User: The target is a DUF669 domain-containing protein from Bacillota.

Target sequence: MSIFDGYKREEYHHLTPGDYRVVITEVQEAVSRTSGNPMLIVSVKPNGSDITIKHYIVKNQWFNRNLTELKDSFKIAEGDNEILGWIGAMGAAKLIEDDNGYMKVRRFISPQRQADLPEWQGEAPQRQQVSDFSQVDLDDDDLPF

Starting minibinder: GLYDLDDDDEEQYRTIVSQFLSFLRRGNTEEALAAFDDLYYFLLNNFGMSRASTKRFIRRLKALQ

Structure prediction before any mutation:
């Protein structure tokens, strides 16, 4: 019996362009090395796939529109700028295929247009809780060991 | 346009290119760098273009002036 018995080439998961529910998996603040302008790097995972898509929102003349579309899609309140708390939020995005065959977010989709999208496949996403540190620290402080 | 961009995205692309060429022509270096960033991240988001490819693309645009 060989270690190679039963081996079959793994087929790649392939997404087609279209509209998908997506979940935020990471948000980073960064600056452009060229201009020094601030930006957000938003990583999303589409429904039914394990890929991660990075999307860049630069602090430029389109920033208000782009951030508003993101917040609306993911149901993030206008004053909620705690980006670590956005992780796990679910919204939707129009995905396109770039020249190299990788998926990109063309536009985030408003909640009104999400109702007919397929249900989320897999483990239900939950938004990450940002401000519960003091209660956890009380447990650590009360138990010196 | 470059791709089947919708009208809003095509307008954004044309605005960025126009701003970049205008700032470059006027010698406004800081503004030209910001417009280059706008172009690069637009092309990265929509087409996966590298920074190097964006620079080559810009050199071709400048040559058509």
């Amino acid at each position: 019996m060989s270690i190679f018995d039963g081996y079959k080439r793994e087929e790649y998961h392939h997404l087609t362009p279209g509209d998908y529910r997506v979940v935020i998996t990471e948000v980073q603040e960064a600056v452009s090395r060229t201009s020094g302008n601030p930006m957000l790097i938003v990583s999303v995972k589409p429904n039914g796939s394990d890929i991660t898509i990075k999307h860049y929102i630069v602090k430029n003349q389109w920033f208000n529109r782009n951030l508003t579309e993101l917040k609306d899609s993911f149901k993030i309140a206008e004053g909620d700028n705690e980006i670590l708390g956005w992780i796990g939020a679910m919204g939707a995005a129009k995905l396109i295929e770039d020249d190299n065959g990788y998926m990109k977010v063309r536009r985030f989709i408003s909640p009104q247009r999400q109702a007919d999208l397929p249900e989320w496949q897999g483990e239900a996403p939950q938004r990450q809780q940002v401000s519960d540190f003091s209660q956890v620290d009380l447990d650590d402080d009360d138990l010196p060991f | 346009g470059l791709y089947d961009l919708d009208d809003d995205d095509e307008e954004q692309y044309r605005t960025i290119v126009s701003q970049f060429l205008s700032f470059l022509r006027r010698g406004n270096t800081e503004e030209a760098l910001a417009a280059f960033d706008d172009l690069y991240y637009f092309l990265l988001n929509n087409f996966g273009m590298s920074r190097a490819s964006t620079k080559r693309f810009i050199r071709r645009l400048k040559a058509l002036q």

All structures and binding outcomes here come from computation, not measurement.

Does L33R + R51P bring about stronger binding than the parent, our best design so far?

Model: No, predicted binding weakens greatly. R33 in binder helix 2 keeps leucine's contact with target T34 and reaches F145, but P51 loses arginine's hydrogen bond to T34, and the pose shifts. Proline may also strain helix 3, though neither mutation is isolated.

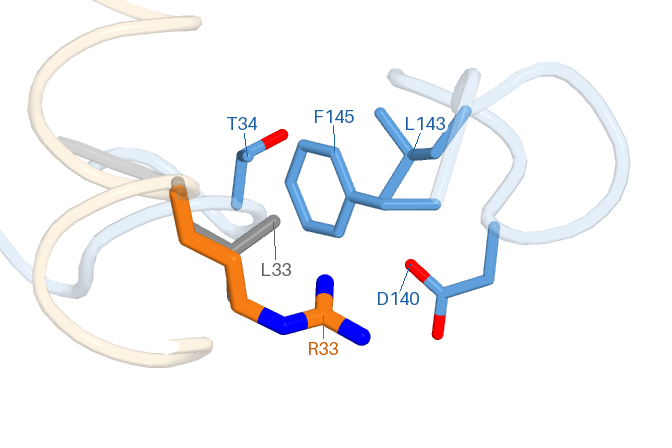
L33R near target T34 and F145, with the old binder overlaid on the new pose: old side chain gray, new orange, target residues blue. Only one of the repeated predictions is pictured each time, with dashes for its possible hydrogen bonds; a bond that most other predictions lack is treated as absent in the text.

User: Does N45I show enhanced affinity over the parent?

Model: No, predicted affinity is sharply diminished. N45 in helix 2 lies against target H55 and Y56 and hydrogen-bonds to the Y56 backbone. Isoleucine's side chain cannot make that bond, which may be why the variant has no reliable placement.

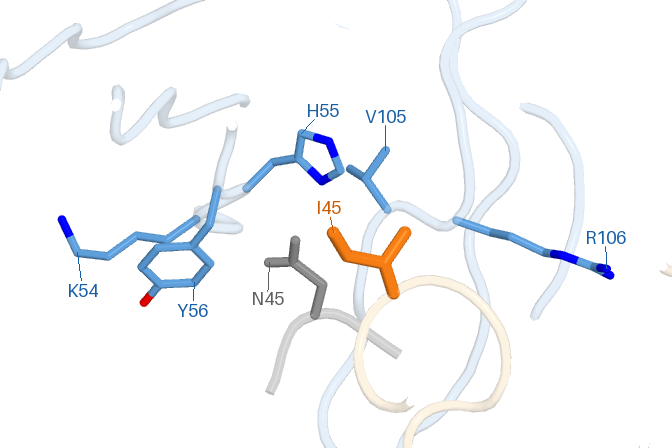
N45I beside target H55 and Y56.

User: If we swap in L5F, does the binder hold on any differently?

Model: Yes, its modelled hold is far weaker. Both side chains only graze target R106 from the binder's opening loop, so the contacts leave this unexplained.

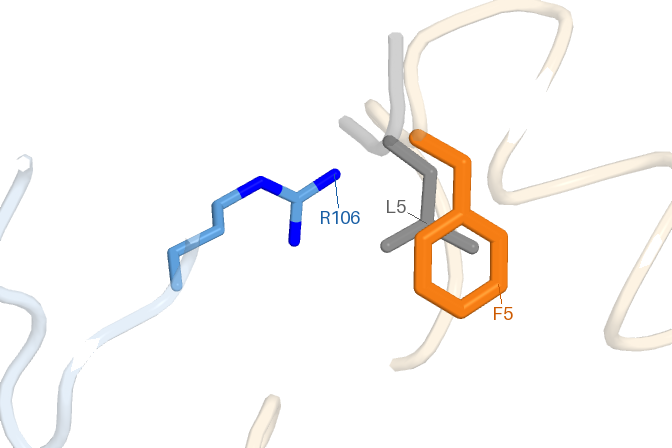
L5F beside target R106.

User: Which binds more tightly, L2F + D9N or the parent?

Model: The variant, by prediction, so it becomes the parent. Position 2 has no lasting target contact either way. In helix 1, N9 gives up aspartate's salt bridge to target R107, while binder D8 picks one up, despite also nearing the like-charged target E69. Removing a charge from this acidic stretch might help D8 pair, but the credit cannot be divided between the mutations.

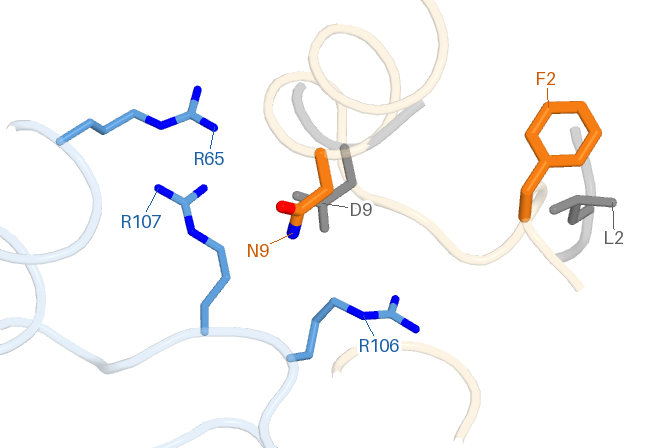
L2F + D9N, with target R65, R106 and R107.

User: Does T54A improve recognition of the target?

Model: No, predicted recognition is about the same, and the parent stays. Neither residue at this helix 3 position engages the target. Elsewhere, binder D37 loses hydrogen bonds to target T34 while binder N46 gains some with target R106, possibly an even trade.

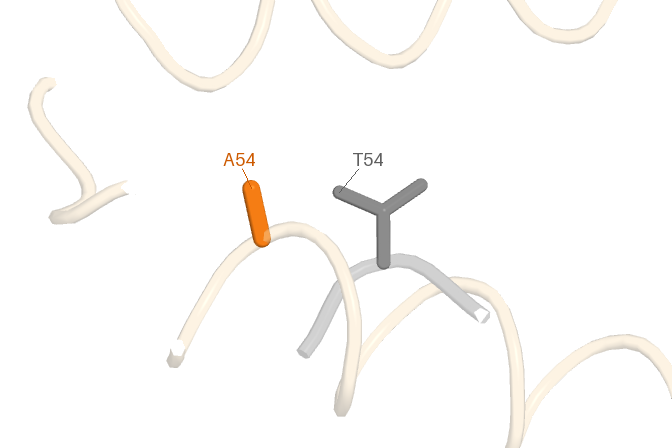
T54A, with no target residue close enough to draw.

User: Is the effect of G48I on affinity positive, negative or null?

Model: Strongly negative, as computed. G48, in the loop after helix 2, just brushes target D98 and K104. Isoleucine rests against D98, N100 and Y102, while binder R51 loses its hydrogen bond to target T34. The loop may need a backbone shape that glycine adopts more easily.

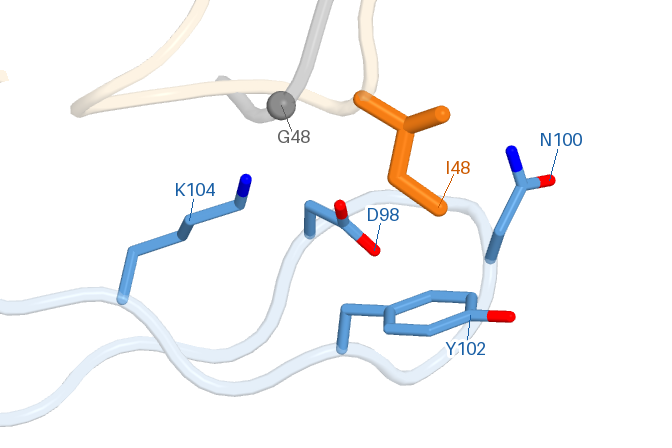
G48I among target D98, N100, Y102 and K104.

User: Does A34I + G48P strengthen binding?

Model: No, binding is expected to weaken greatly. I34 in helix 2 only skims target S35 and N37, as alanine does. P48 gains a backbone hydrogen bond with target D99, but binder D37 loses its bonds to target T34. Proline's rigidity could suit the loop poorly, though A34I may contribute.

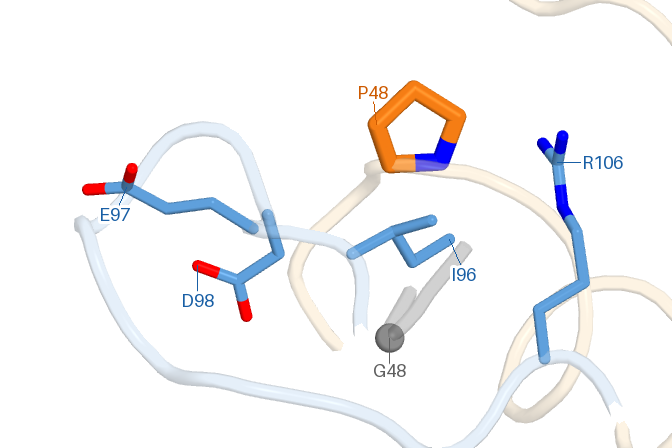
G48P near target I96, E97 and D98, with the old binder overlaid on the new pose.

User: Does F36Y + D37G show enhanced affinity?

Model: No, computed affinity is much diminished. D37 in helix 2 hydrogen-bonds to target S32, T34 and S35, a hydroxyl-rich stretch well suited to a carboxylate. Glycine gives up that network, plausibly a major cost. Meanwhile Y36 trades phenylalanine's contact with T34 for target D142 and P144, and the pose moves.

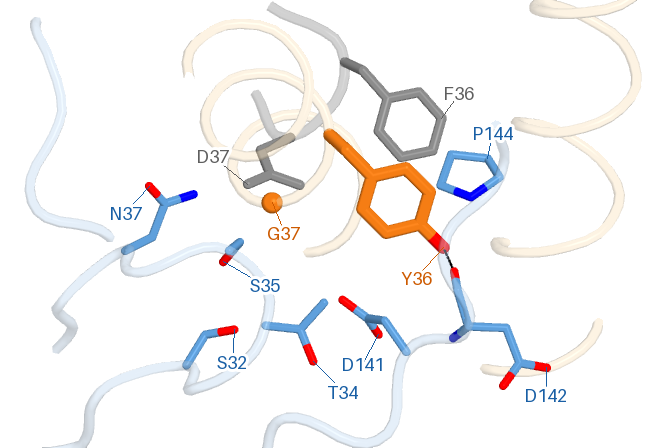
F36Y + D37G, with target S32, T34, S35, D142 and P144.

User: With D37Y + L44Y, does the binder hold on any differently?

Model: Yes, it is predicted to lose much of its hold, and its position becomes uncertain. Bulky tyrosines replace both the D37 carboxylate and L44, which sits against target Y56 and makes a backbone hydrogen bond to target K104. Either could disrupt the fit of helix 2.

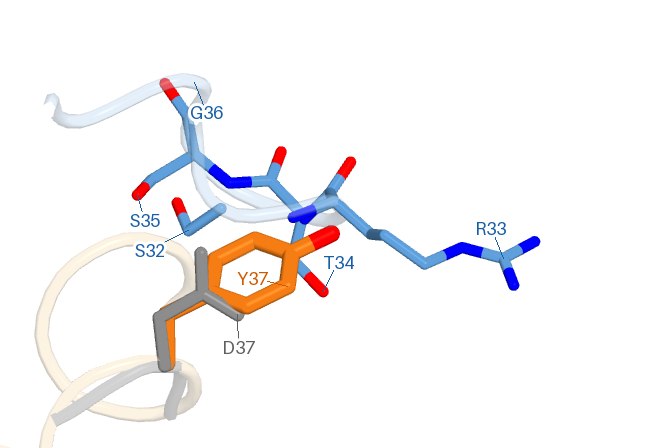
D37Y near target S32, T34 and S35, with the variant overlaid on the parent's pose.

User: Compare T15I with the parent: which binds more tightly?

Model: The parent does, in the prediction. Both side chains lean on target W62 from helix 1, so extra hydrophobicity brings no new partner. Binder D37 and L44 lose hydrogen bonds to the target, but the local contacts don't show why.

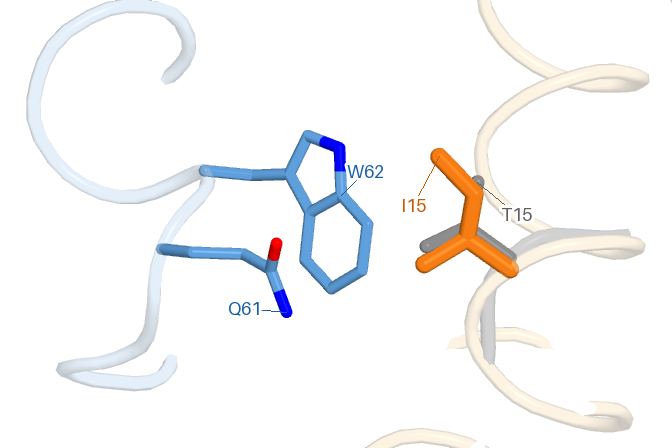
T15I beside target Q61 and W62.

User: Does L24V confer improved recognition?

Model: Yes, predicted recognition improves, and this variant is the new parent. Neither residue at this helix 1 position keeps contact with the target. The smaller side chain might alter how the binder's helices fit together, but the interface offers no explanation.

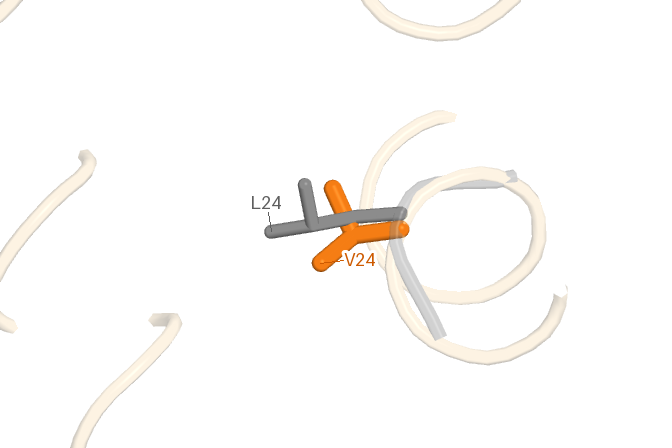
L24V, with no target residue close enough to draw.

User: On this parent, is the effect of G48I positive, negative or null?

Model: Strongly negative again in the model. Isoleucine turns glycine's light touch into closer contact with target D98, Y102 and K104, while binder R51 slips off target R33. Added contact apparently cannot make up for losing glycine.

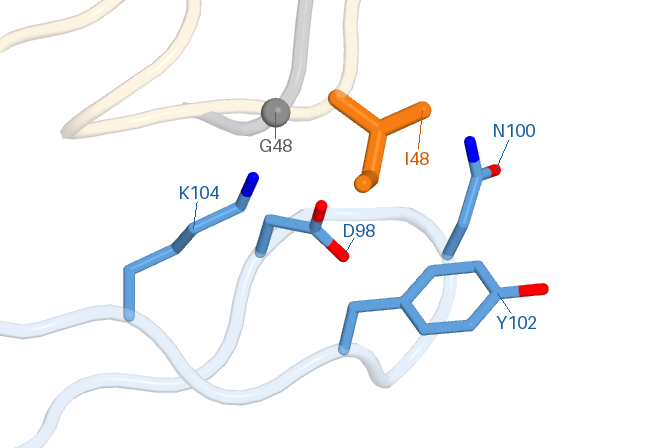
G48I with target D98, Y102 and K104.

User: Does T15I bring about stronger binding with V24 in place?

Model: No, predicted binding weakens, this time greatly. Position 15 still meets target W62. Binder F20, L33 and F36 gain contact with target F145, and binder D37 again loses its bond to the target T34 backbone. T54A loses that bond harmlessly, however, so it is an incomplete explanation.

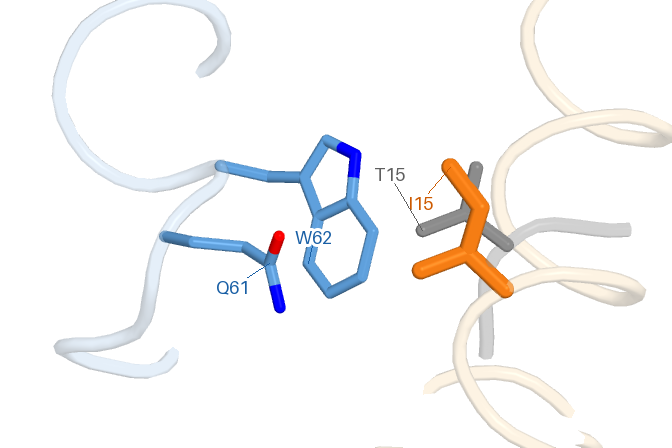
T15I with target Q61 and W62.

User: Does L33A + F47A show enhanced affinity?

Model: No, expected affinity falls steeply. A33 still touches target T34, while position 47 goes from brushing target D98, D99 and R106 to brushing I96. The pose shifts. Removing large hydrophobic side chains near both ends of helix 2 may loosen the binder's own core.

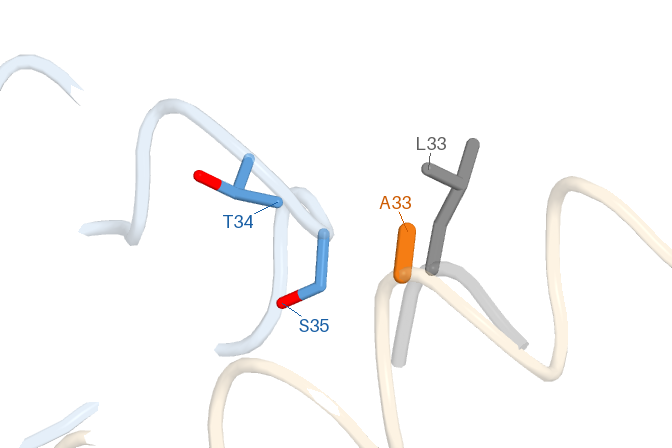
L33A beside target T34 and S35.

User: If we swap in F36T, does the hold change?

Model: Yes, the predicted hold is much poorer. F36 rests against target T34, whereas threonine meets target F145 in a shifted pose, and binder L33 also leaves T34. The phenyl ring probably helps seat helix 2 against that target loop.

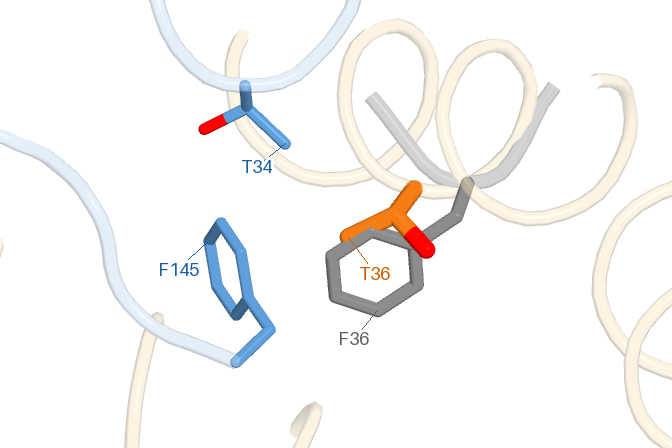
F36T with target T34 and F145.

User: Which binds more tightly, N46A + G48I or the parent?

Model: The parent, by a wide computed margin. Alanine cannot make N46's side-chain hydrogen bond to target R106, and the variant finds no dependable pose. G48I is damaging alone, so the cost of N46A is unknown.

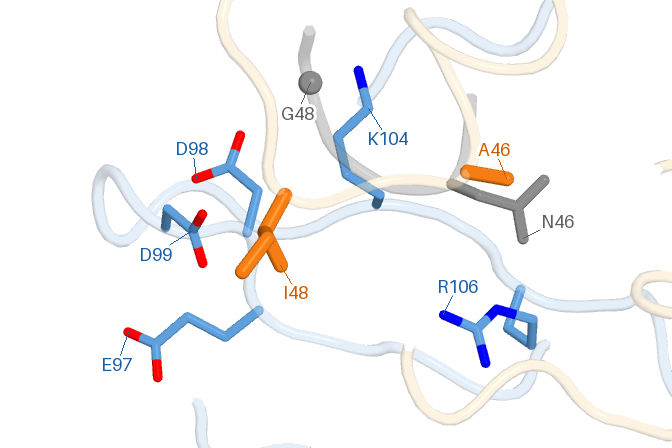
N46A + G48I near target D98, K104 and R106, with the variant overlaid on the parent's pose.

User: Does L33A + G48I confer improved recognition?

Model: No, modelled recognition worsens greatly. A33 keeps only a faint touch of target T34 and S35, and I48 settles against target E97 and D98 as the binder shifts. Losing glycine could account for this without any contribution from L33A.

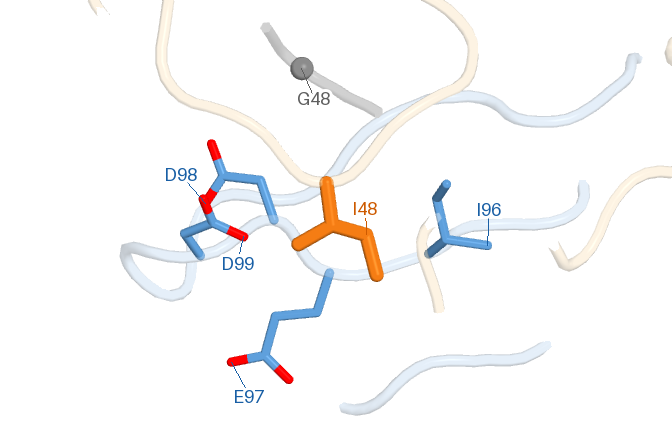
G48I near target E97 and D98, with the old binder overlaid on the new pose.

User: Is the effect of A34S + G48I positive, negative or null?

Model: Strongly negative, by prediction. Serine's hydroxyl adds a hydrogen bond to target N37, which alanine only skims, and I48 again meets target D98, Y102 and K104. The new bond fails to rescue G48I; A34S alone remains untested.

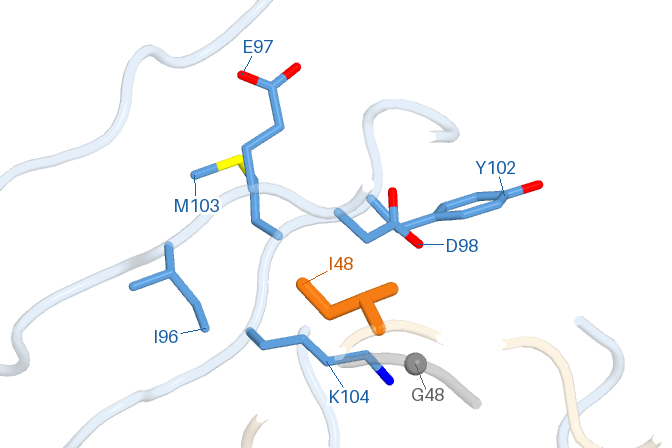
G48I beside target D98, Y102 and K104.

User: Does D8R bring about stronger binding?

Model: No, predicted binding weakens. D8 in helix 1 forms a salt bridge with target R107 while sitting near target E69. Arginine pairs with E69 instead, but brings its positive charge close to target R65 and R107. On balance, this patch seems to prefer an acid.

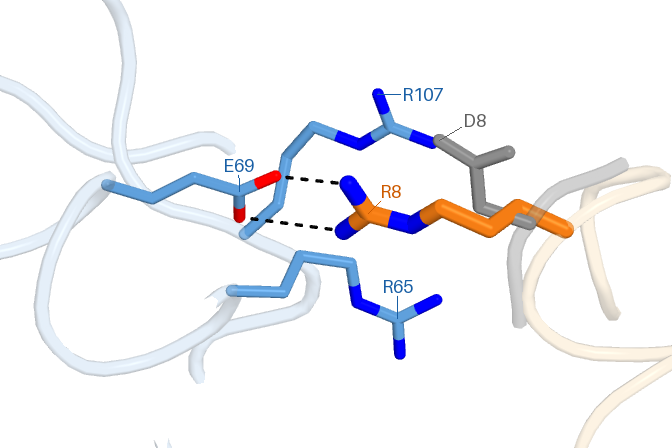
D8R among target R65, E69 and R107.

User: Which design is best overall?

Model: The one carrying L2F + D9N + L24V. Its predicted binding is far better than the starting design's, and its modelled interface is confident.

Final sequence: GFYDLDDDNEEQYRTIVSQFLSFVRRGNTEEALAAFDDLYYFLLNNFGMSRASTKRFIRRLKALQ

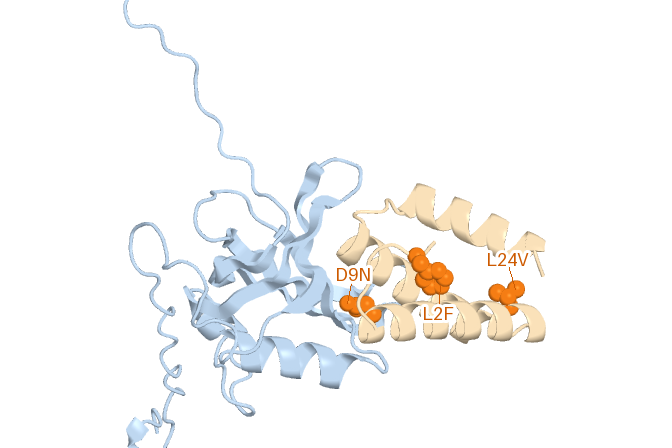
The final complex, with the target pale blue, the binder pale orange and the side chains changed from the start as orange spheres.

User: What does this target want from a binder?

Model: The predictions favor keeping helix 2's mix of polar and hydrophobic side chains. Binder D37 offers a carboxylate to target S32, T34 and S35, with hydrophobic L33 and F36 against T34. Binder Y41 and L44 cover target Y56, and N45's amide bonds to its backbone. Binder D38, N46 and R51 hydrogen-bond to target N60, R106 and T34, respectively, though none is tested alone.

Toward the binder's N-terminus, the models favor leucine at 5 beside target R106 and acids at 6 and 8 for target R107. Binder Q12, T15 and I16 meet target W62, with threonine preferred over isoleucine at 15. The helpful mutations, L2F + D9N together and L24V, leave side chains with little or no target contact, so such positions also deserve exploring.

The predictions argue against replacing G48, stripping the polar groups from 37 or 45, shrinking F36, enlarging L5 or reversing the charge at 8. Extra contacts alone are a poor guide: G48I touches more of the target, yet every variant carrying it is predicted to bind far worse.